Editing a minibinder against a Pedobacter adhesin head domain

How does a small protein settle onto strands and loops where greasy side chains lie among lysines and exposed backbone? Covering the nonpolar groups sheds water favorably, but any polar group buried along the way needs a new partner. Here a 79-residue minibinder meets that problem on an auto-transporter adhesin head GIN domain-containing protein from Pedobacter, possibly a single domain of it. All structures and binding effects below come from computation, not measurement.

Target: MDPKSLYIMKPLAPSTKLSIYLEDRSAFDMDIQNTSKDTLILKRANHKDQIIVKGKISISVDPKIDIEILNVSRKGIKPIVRIYNHKSKVVDEVSDIK

Starting binder: LSYVRVSDRAFDRLMDAMIRIAQEHPDRFDRYADHFQQLLQQARENIEEQLGEENDGYLRLDARVFRDLLLLYREAESQ

Modelled complex:
Amino acid sequence: MDPKSLYIMKPLAPSTKLSIYLEDRSAFDMDIQNTSKDTLILKRANHKDQIIVKGKISISVDPKIDIEILNVSRKGIKPIVRIYNHKSKVVDEVSDIK
Amino acid sequence: LSYVRVSDRAFDRLMDAMIRIAQEHPDRFDRYADHFQQLLQQARENIEEQLGEENDGYLRLDARVFRDLLLLYREAESQ
């Protein structure tokens, strides 16, 4: 077990998303903390979209699955992401939805 | 350039505190959001540049950024 967690906070403007994966596309665990009253959407391939309300969710990410955290609200949101049990370098990117 | 050594446990406690402050005192948190992003990026560089090496359970972080966030934490606790 890797004892060190990696934390990321990148502001998400309205209609933007945060994409997360590992360079080697291996599995990892993550926590997503929504500190705002506005909702985020978690998208994963082969999974039903999940609404993220204020609070924390914890997920295990299978190999080769990209994670997208969407801000579909009208306000900027600053989610705090914890990545752990990861074996390679984290890649994260903010981009526009669509 | 001044650095402090911060244990993994102390860093995780600071992260938990910053999350709580972001939820409960967003206006105060927003004043320090850039410092928080800087600290997170520095911690990330520590972790990823030292992958594969035995680590001693400590991070090397900018002393001024760390102190500013500790002040925010202490201020929030006194409320």

Each mutant is made from, and compared with, the best design so far, called the incumbent. Edits are always in the binder.

1. What does F11T/E48I do? F11, on the binder's first helix, rests on target Y7. E48, on the second, touches target L6 and K89 and hydrogen-bonds to the backbone of target V90. Predicted binding is far weaker, with no reliable placement of the binder. Losing either the aromatic contact or the hydrogen bond could be responsible.

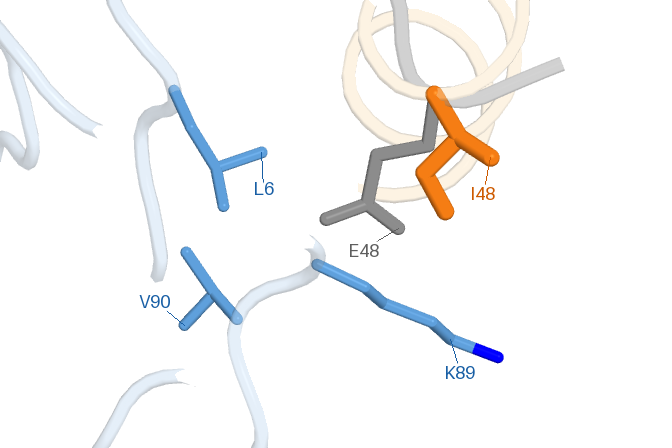
E48I beside target L6, K89 and V90, with the old side chain gray, the new one orange and target residues blue. Here and below, any dashes link polar atoms that lie close in one sampled model; the text goes by what most predictions agree on, which may be fewer bonds.

2. How does L40V fare? L40, in the second helix, lies against target Y7, I8 and M9. The edit is predicted to be damaging. Valine keeps target Y7 and I8 but loses M9, and binder Q23 leaves target T35. The shorter side chain probably covers this patch less well.

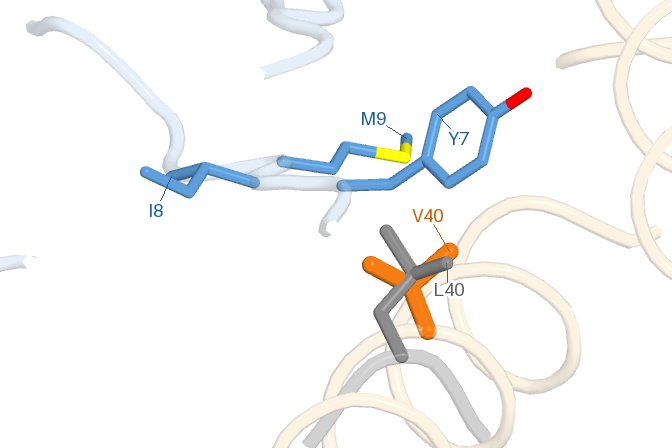
L40V with target Y7, I8 and M9.

3. What follows from M15W/L40Y? First-helix M15 shares target Y7 with binder L40. Predicted binding is greatly reduced. Tryptophan touches target Y7 and M9, while tyrosine touches target L6 and bonds to the Y7 backbone. However, binder F11 loses target Y7 and binder F36 loses target I80, suggesting that the added bulk displaces neighbors.

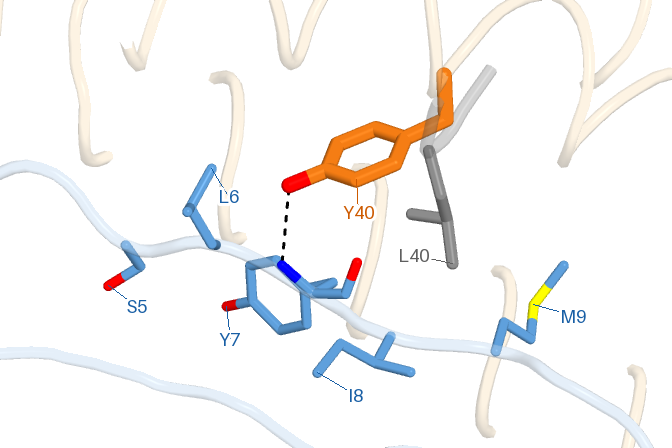
L40Y along target S5 to M9.

4. What about R44L/E48M? Both second-helix residues touch target L6 and bond to the target's V90 backbone, and R44 also forms a salt bridge with target D92. The pair is predicted to be severely damaging, and the docking becomes uncertain. Neither new side chain can replace those polar bonds, a plausible cause.

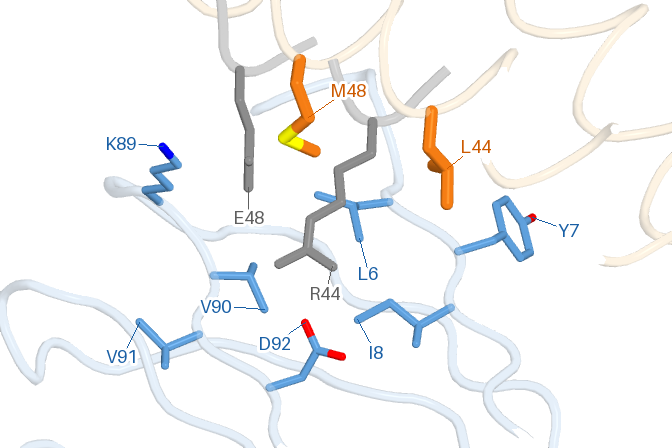
R44L/E48M laid onto the earlier pose, near target L6, K89, V90 and D92.

5. How does Q37A/L40I compare? Q37, a helical turn from L40 and its contacts with target Y7 to M9, touches target M9 and P11 and bonds to the M9 backbone. Predicted binding is weaker. Isoleucine preserves leucine's contacts, whereas alanine only grazes target M9. That points toward the loss of glutamine, though neither edit is tested alone.

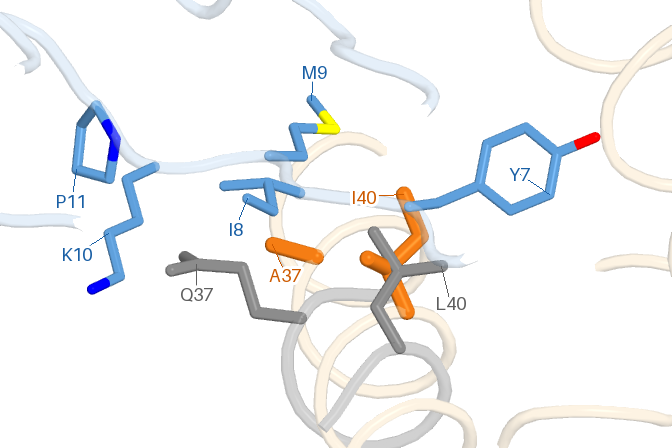
Q37A/L40I with target Y7 to P11.

6. What happens with L40F/E48R? These edits replace the leucine over target Y7 to M9 and the glutamate beside target K89. Predicted binding is much weaker, and no convincing complex emerges. The ring may fit poorly, or arginine may repel the lysine.

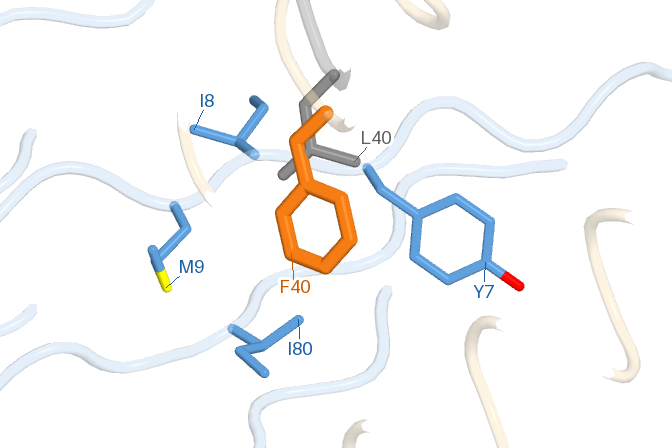
L40F with target Y7, I8, M9 and I80.

7. What is the effect of Q37N/L40D? Both original residues contact target M9. The combination is predicted to be highly damaging, leaving the binder's position unsettled. Aspartate would put a charge on a greasy patch, and asparagine may be too short to reach the target backbone.

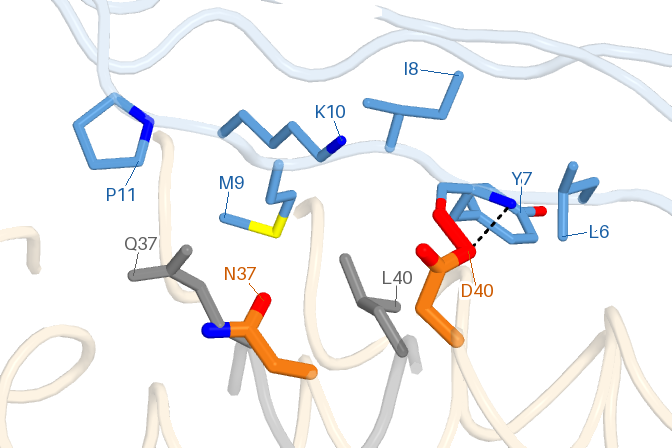
Q37N/L40D with target L6 to P11.

8. Where does Q23F/E48Q lead? First-helix Q23 touches target T35 and K54, with a backbone hydrogen bond to the latter, while E48 bonds to target V90. Predicted binding is improved, and this mutant becomes the incumbent. Phenylalanine spreads across target Q33, N34, T35, K54 and G55, and binder I19 gains target Y7. Glutamine retains glutamate's contacts without its charge. The ring's wider coverage is a likely contributor, but the edits are not separated.

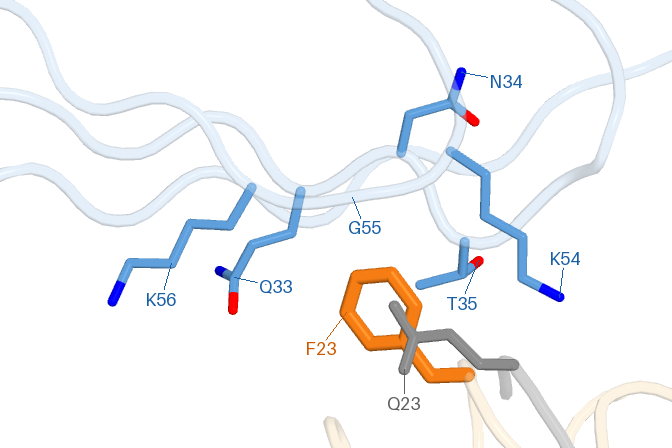
Q23F with target Q33 to T35 and K54 to K56.

9. What does A22E do? A22, next to the new phenylalanine, sits against target T35. Predicted binding is sharply reduced. Glutamate makes a salt bridge with target K78, but the binder shifts: its I19 loses target Y7 and Q33, and its F23 also loses Q33. The longer side chain seems to disturb packing worth more than the ion pair.

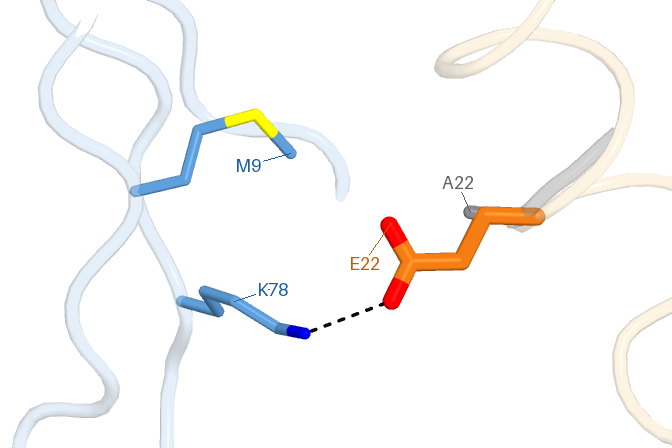
A22E with target M9 and K78, the old binder laid onto the new pose.

10. How does I19H/L51Y fare? First-helix I19 contacts target Y7, Q33 and I80, while L51, in a loop, has no lasting partner. The pair is predicted to be very damaging. Histidine hydrogen-bonds to target Q33, and tyrosine to the backbone of target H86, K87 and S88. Yet binder F23 loses target Q33 to T35, so the new bonds may come at the expense of close packing.

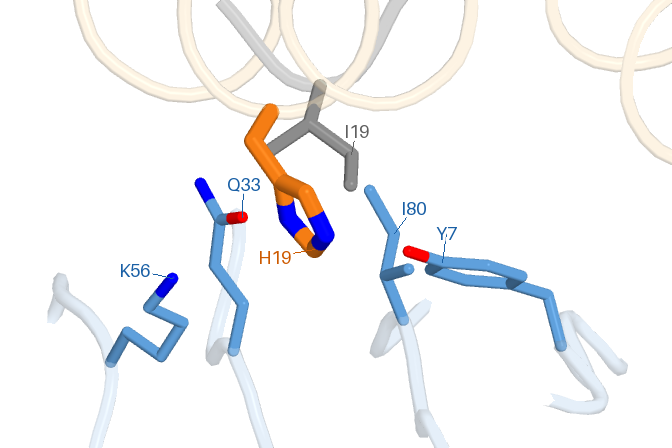
I19H with target Y7, Q33, K56 and I80.

11. What comes of L40V/Y58H? L40 still covers target Y7 to M9, and Y58, on a binder strand, has no persistent contact in the incumbent. Predicted binding is essentially unchanged, so the incumbent stays. Valine touches only target Y7, and histidine finds no steady partner. The contacts do not explain why valine is tolerated here but not in mutant 2.

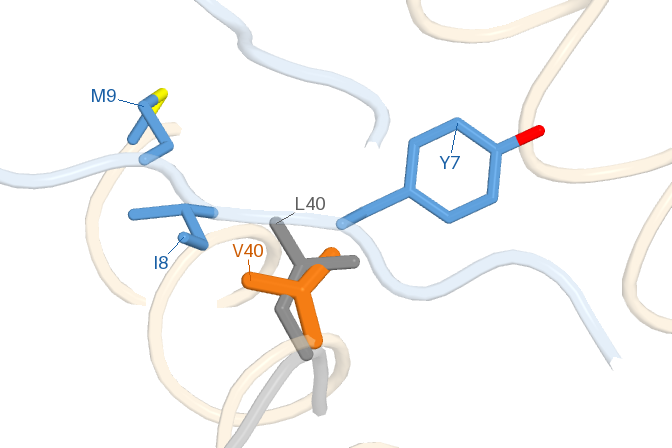
L40V with target Y7, I8 and M9.

12. What about A33R/Q37E? In the second helix, A33 touches target K78, and Q37 touches target M9 and P11. Predicted binding is far weaker. Arginine brings positive charge close to the lysine, glutamate loses the proline, and binder L40 leaves target I8 and M9. Both repulsion and looser packing may contribute.

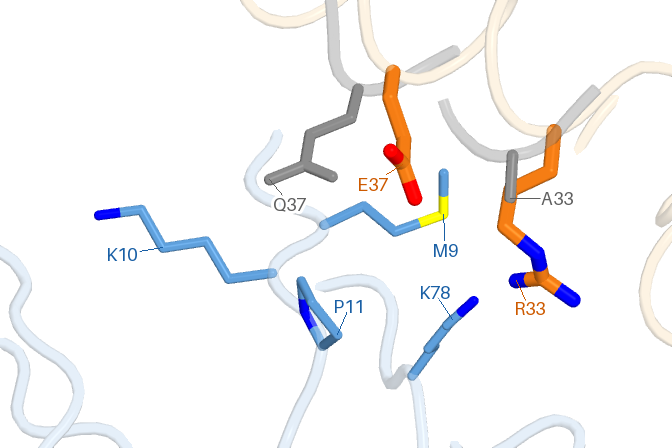
A33R/Q37E with target M9, K10, P11 and K78.

13. How does L40N/Y58R compare? Of the two original residues, only L40 has steady contacts, with target Y7 to M9. Predicted binding is strongly reduced. Asparagine bonds to the target's Y7 backbone but loses I8, binder F29 leaves target M9, and arginine settles on nothing. A hydrogen bond appears a poor substitute for nonpolar cover here.

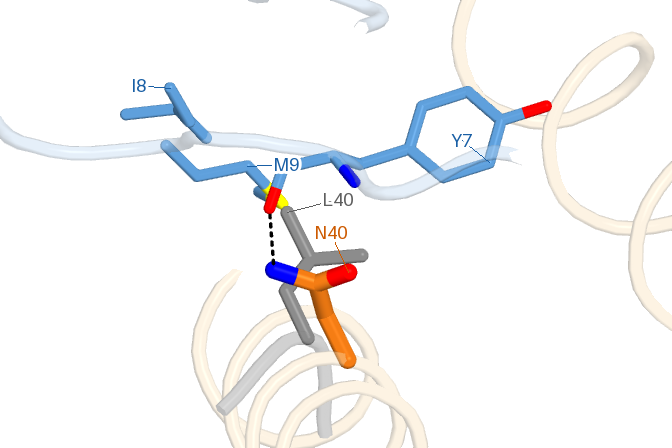
L40N with target Y7, I8 and M9.

14. What follows from D8E/F29V? First-helix D8 forms a salt bridge with target K4, and second-helix F29 rests on target M9. The edits are predicted to be damaging. Glutamate merely brushes target P3, and valine scarcely reaches target K78. Each gives up a contact with little in return, which probably accounts for the decline.

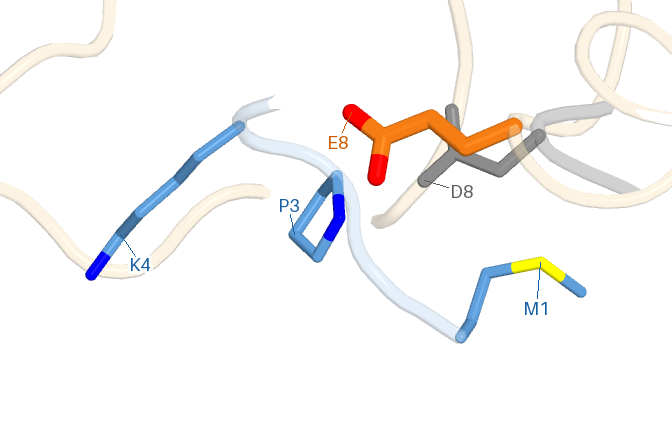
D8E with target M1, P3 and K4.

15. What happens with A22R/L51F? A22 lies against target T35, and L51 has no regular partner. Predicted binding is much weaker. Arginine bonds to the backbone of target K78, and phenylalanine covers target H86 to K89. Meanwhile binder F23, F36 and L40 lose target Q33, I80 and I8, respectively. Larger side chains at the edges may pry the center loose.

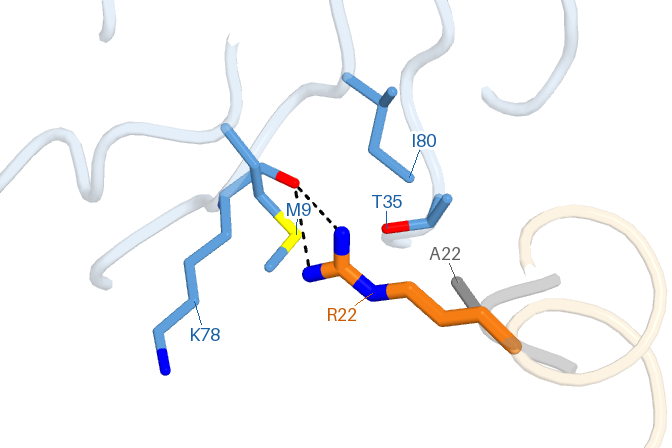
A22R with target M9, T35, K78 and I80.

16. What is the effect of L51V/E53Q? Neither loop residue holds a steady contact with the target. Predicted binding is stronger, and both edits pass into the new incumbent. The replacements also lack steady partners. Binder D12 gains a hydrogen bond to target Y7, while binder F36 loses target I80 and binder L40 loses target M9. These changes offer no clear explanation.

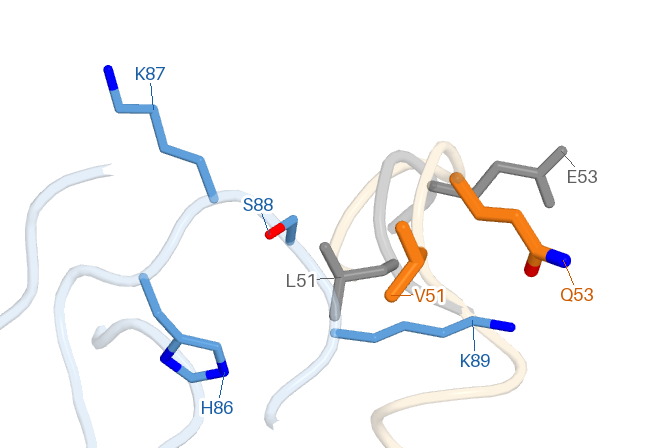
L51V/E53Q with target H86 to K89.

17. What does R44V do? R44 touches target L6, bonds to the target's V90 backbone and pairs with target D92, though it lies near the like charge of target K10. The edit is predicted to be severely damaging, with no dependable binding arrangement. As a lone edit, it suggests that arginine's reach and polar bonds outweigh any repulsion.

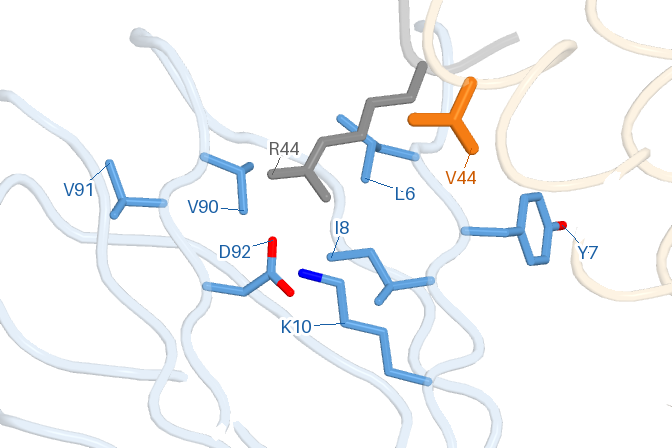
R44V laid onto the earlier pose, near target L6, K10, V90 and D92.

18. How does D8N fare? D8 lies against target K4 and pairs with its charge. The edit is predicted to be advantageous and is kept. Asparagine touches target D2, P3 and K4 and bonds to the D2 backbone. Binder D12 gains bonds to target S5 and R82, although binder Q37 loses its bond to target M9, and binder I47 and N55 lose contacts with target K4. The amide can donate a hydrogen bond where aspartate cannot, which may outweigh the lost salt bridge.

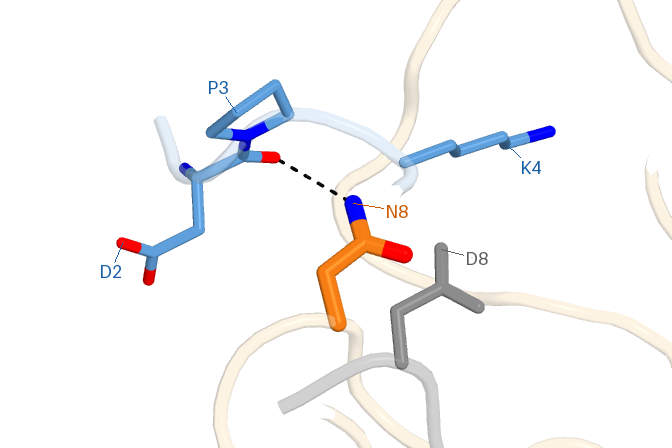
D8N with target D2, P3 and K4.

The best design overall carries D8N/Q23F/E48Q/L51V/E53Q. Its predicted binding is far stronger than the starting binder's, and its interface is modelled with confidence.

Final binder: LSYVRVSNRAFDRLMDAMIRIAFEHPDRFDRYADHFQQLLQQARENIQEQVGQENDGYLRLDARVFRDLLLLYREAESQ

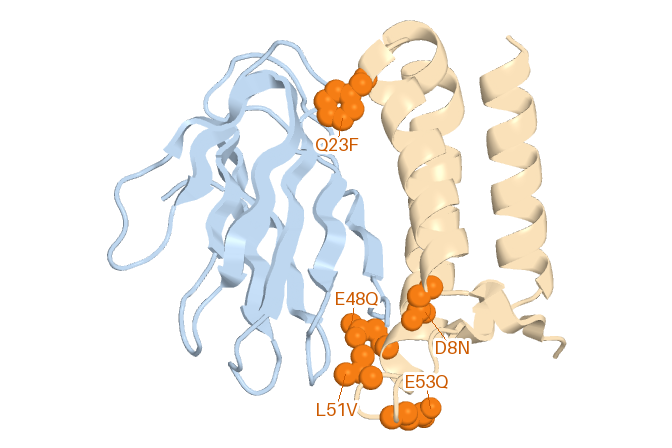
The final complex, with the target pale blue, the binder pale orange and side chains that differ from the start as orange spheres.

What does this target want from a binder? The predictions favor a nonpolar center, with binder F11, M15, I19 and L40 around target Y7, and binder F29 and F36 on target M9. Position 40 suits a medium aliphatic side chain, since every mutant with a ring or polar group there fares badly, always alongside another edit. Along the first helix, the predictions favor a small residue at 22 and an aromatic ring at 23, near target T35.

Around this center, the predictions favor well-placed polar groups: arginine at 44 for target V90 and D92, glutamine at 48 for the target's V90 backbone, and asparagine at 8 for its D2 backbone. Binder Q37 is worth keeping against target M9 and P11. In the final model, binder D12 bonds to target S5, Y7 and R82, and compact binder V51 meets target H86 to S88. Avoid stripping the polar group from 44, and be wary of rings at 51, positive charge beside target lysines, and new bonds that cost existing packing.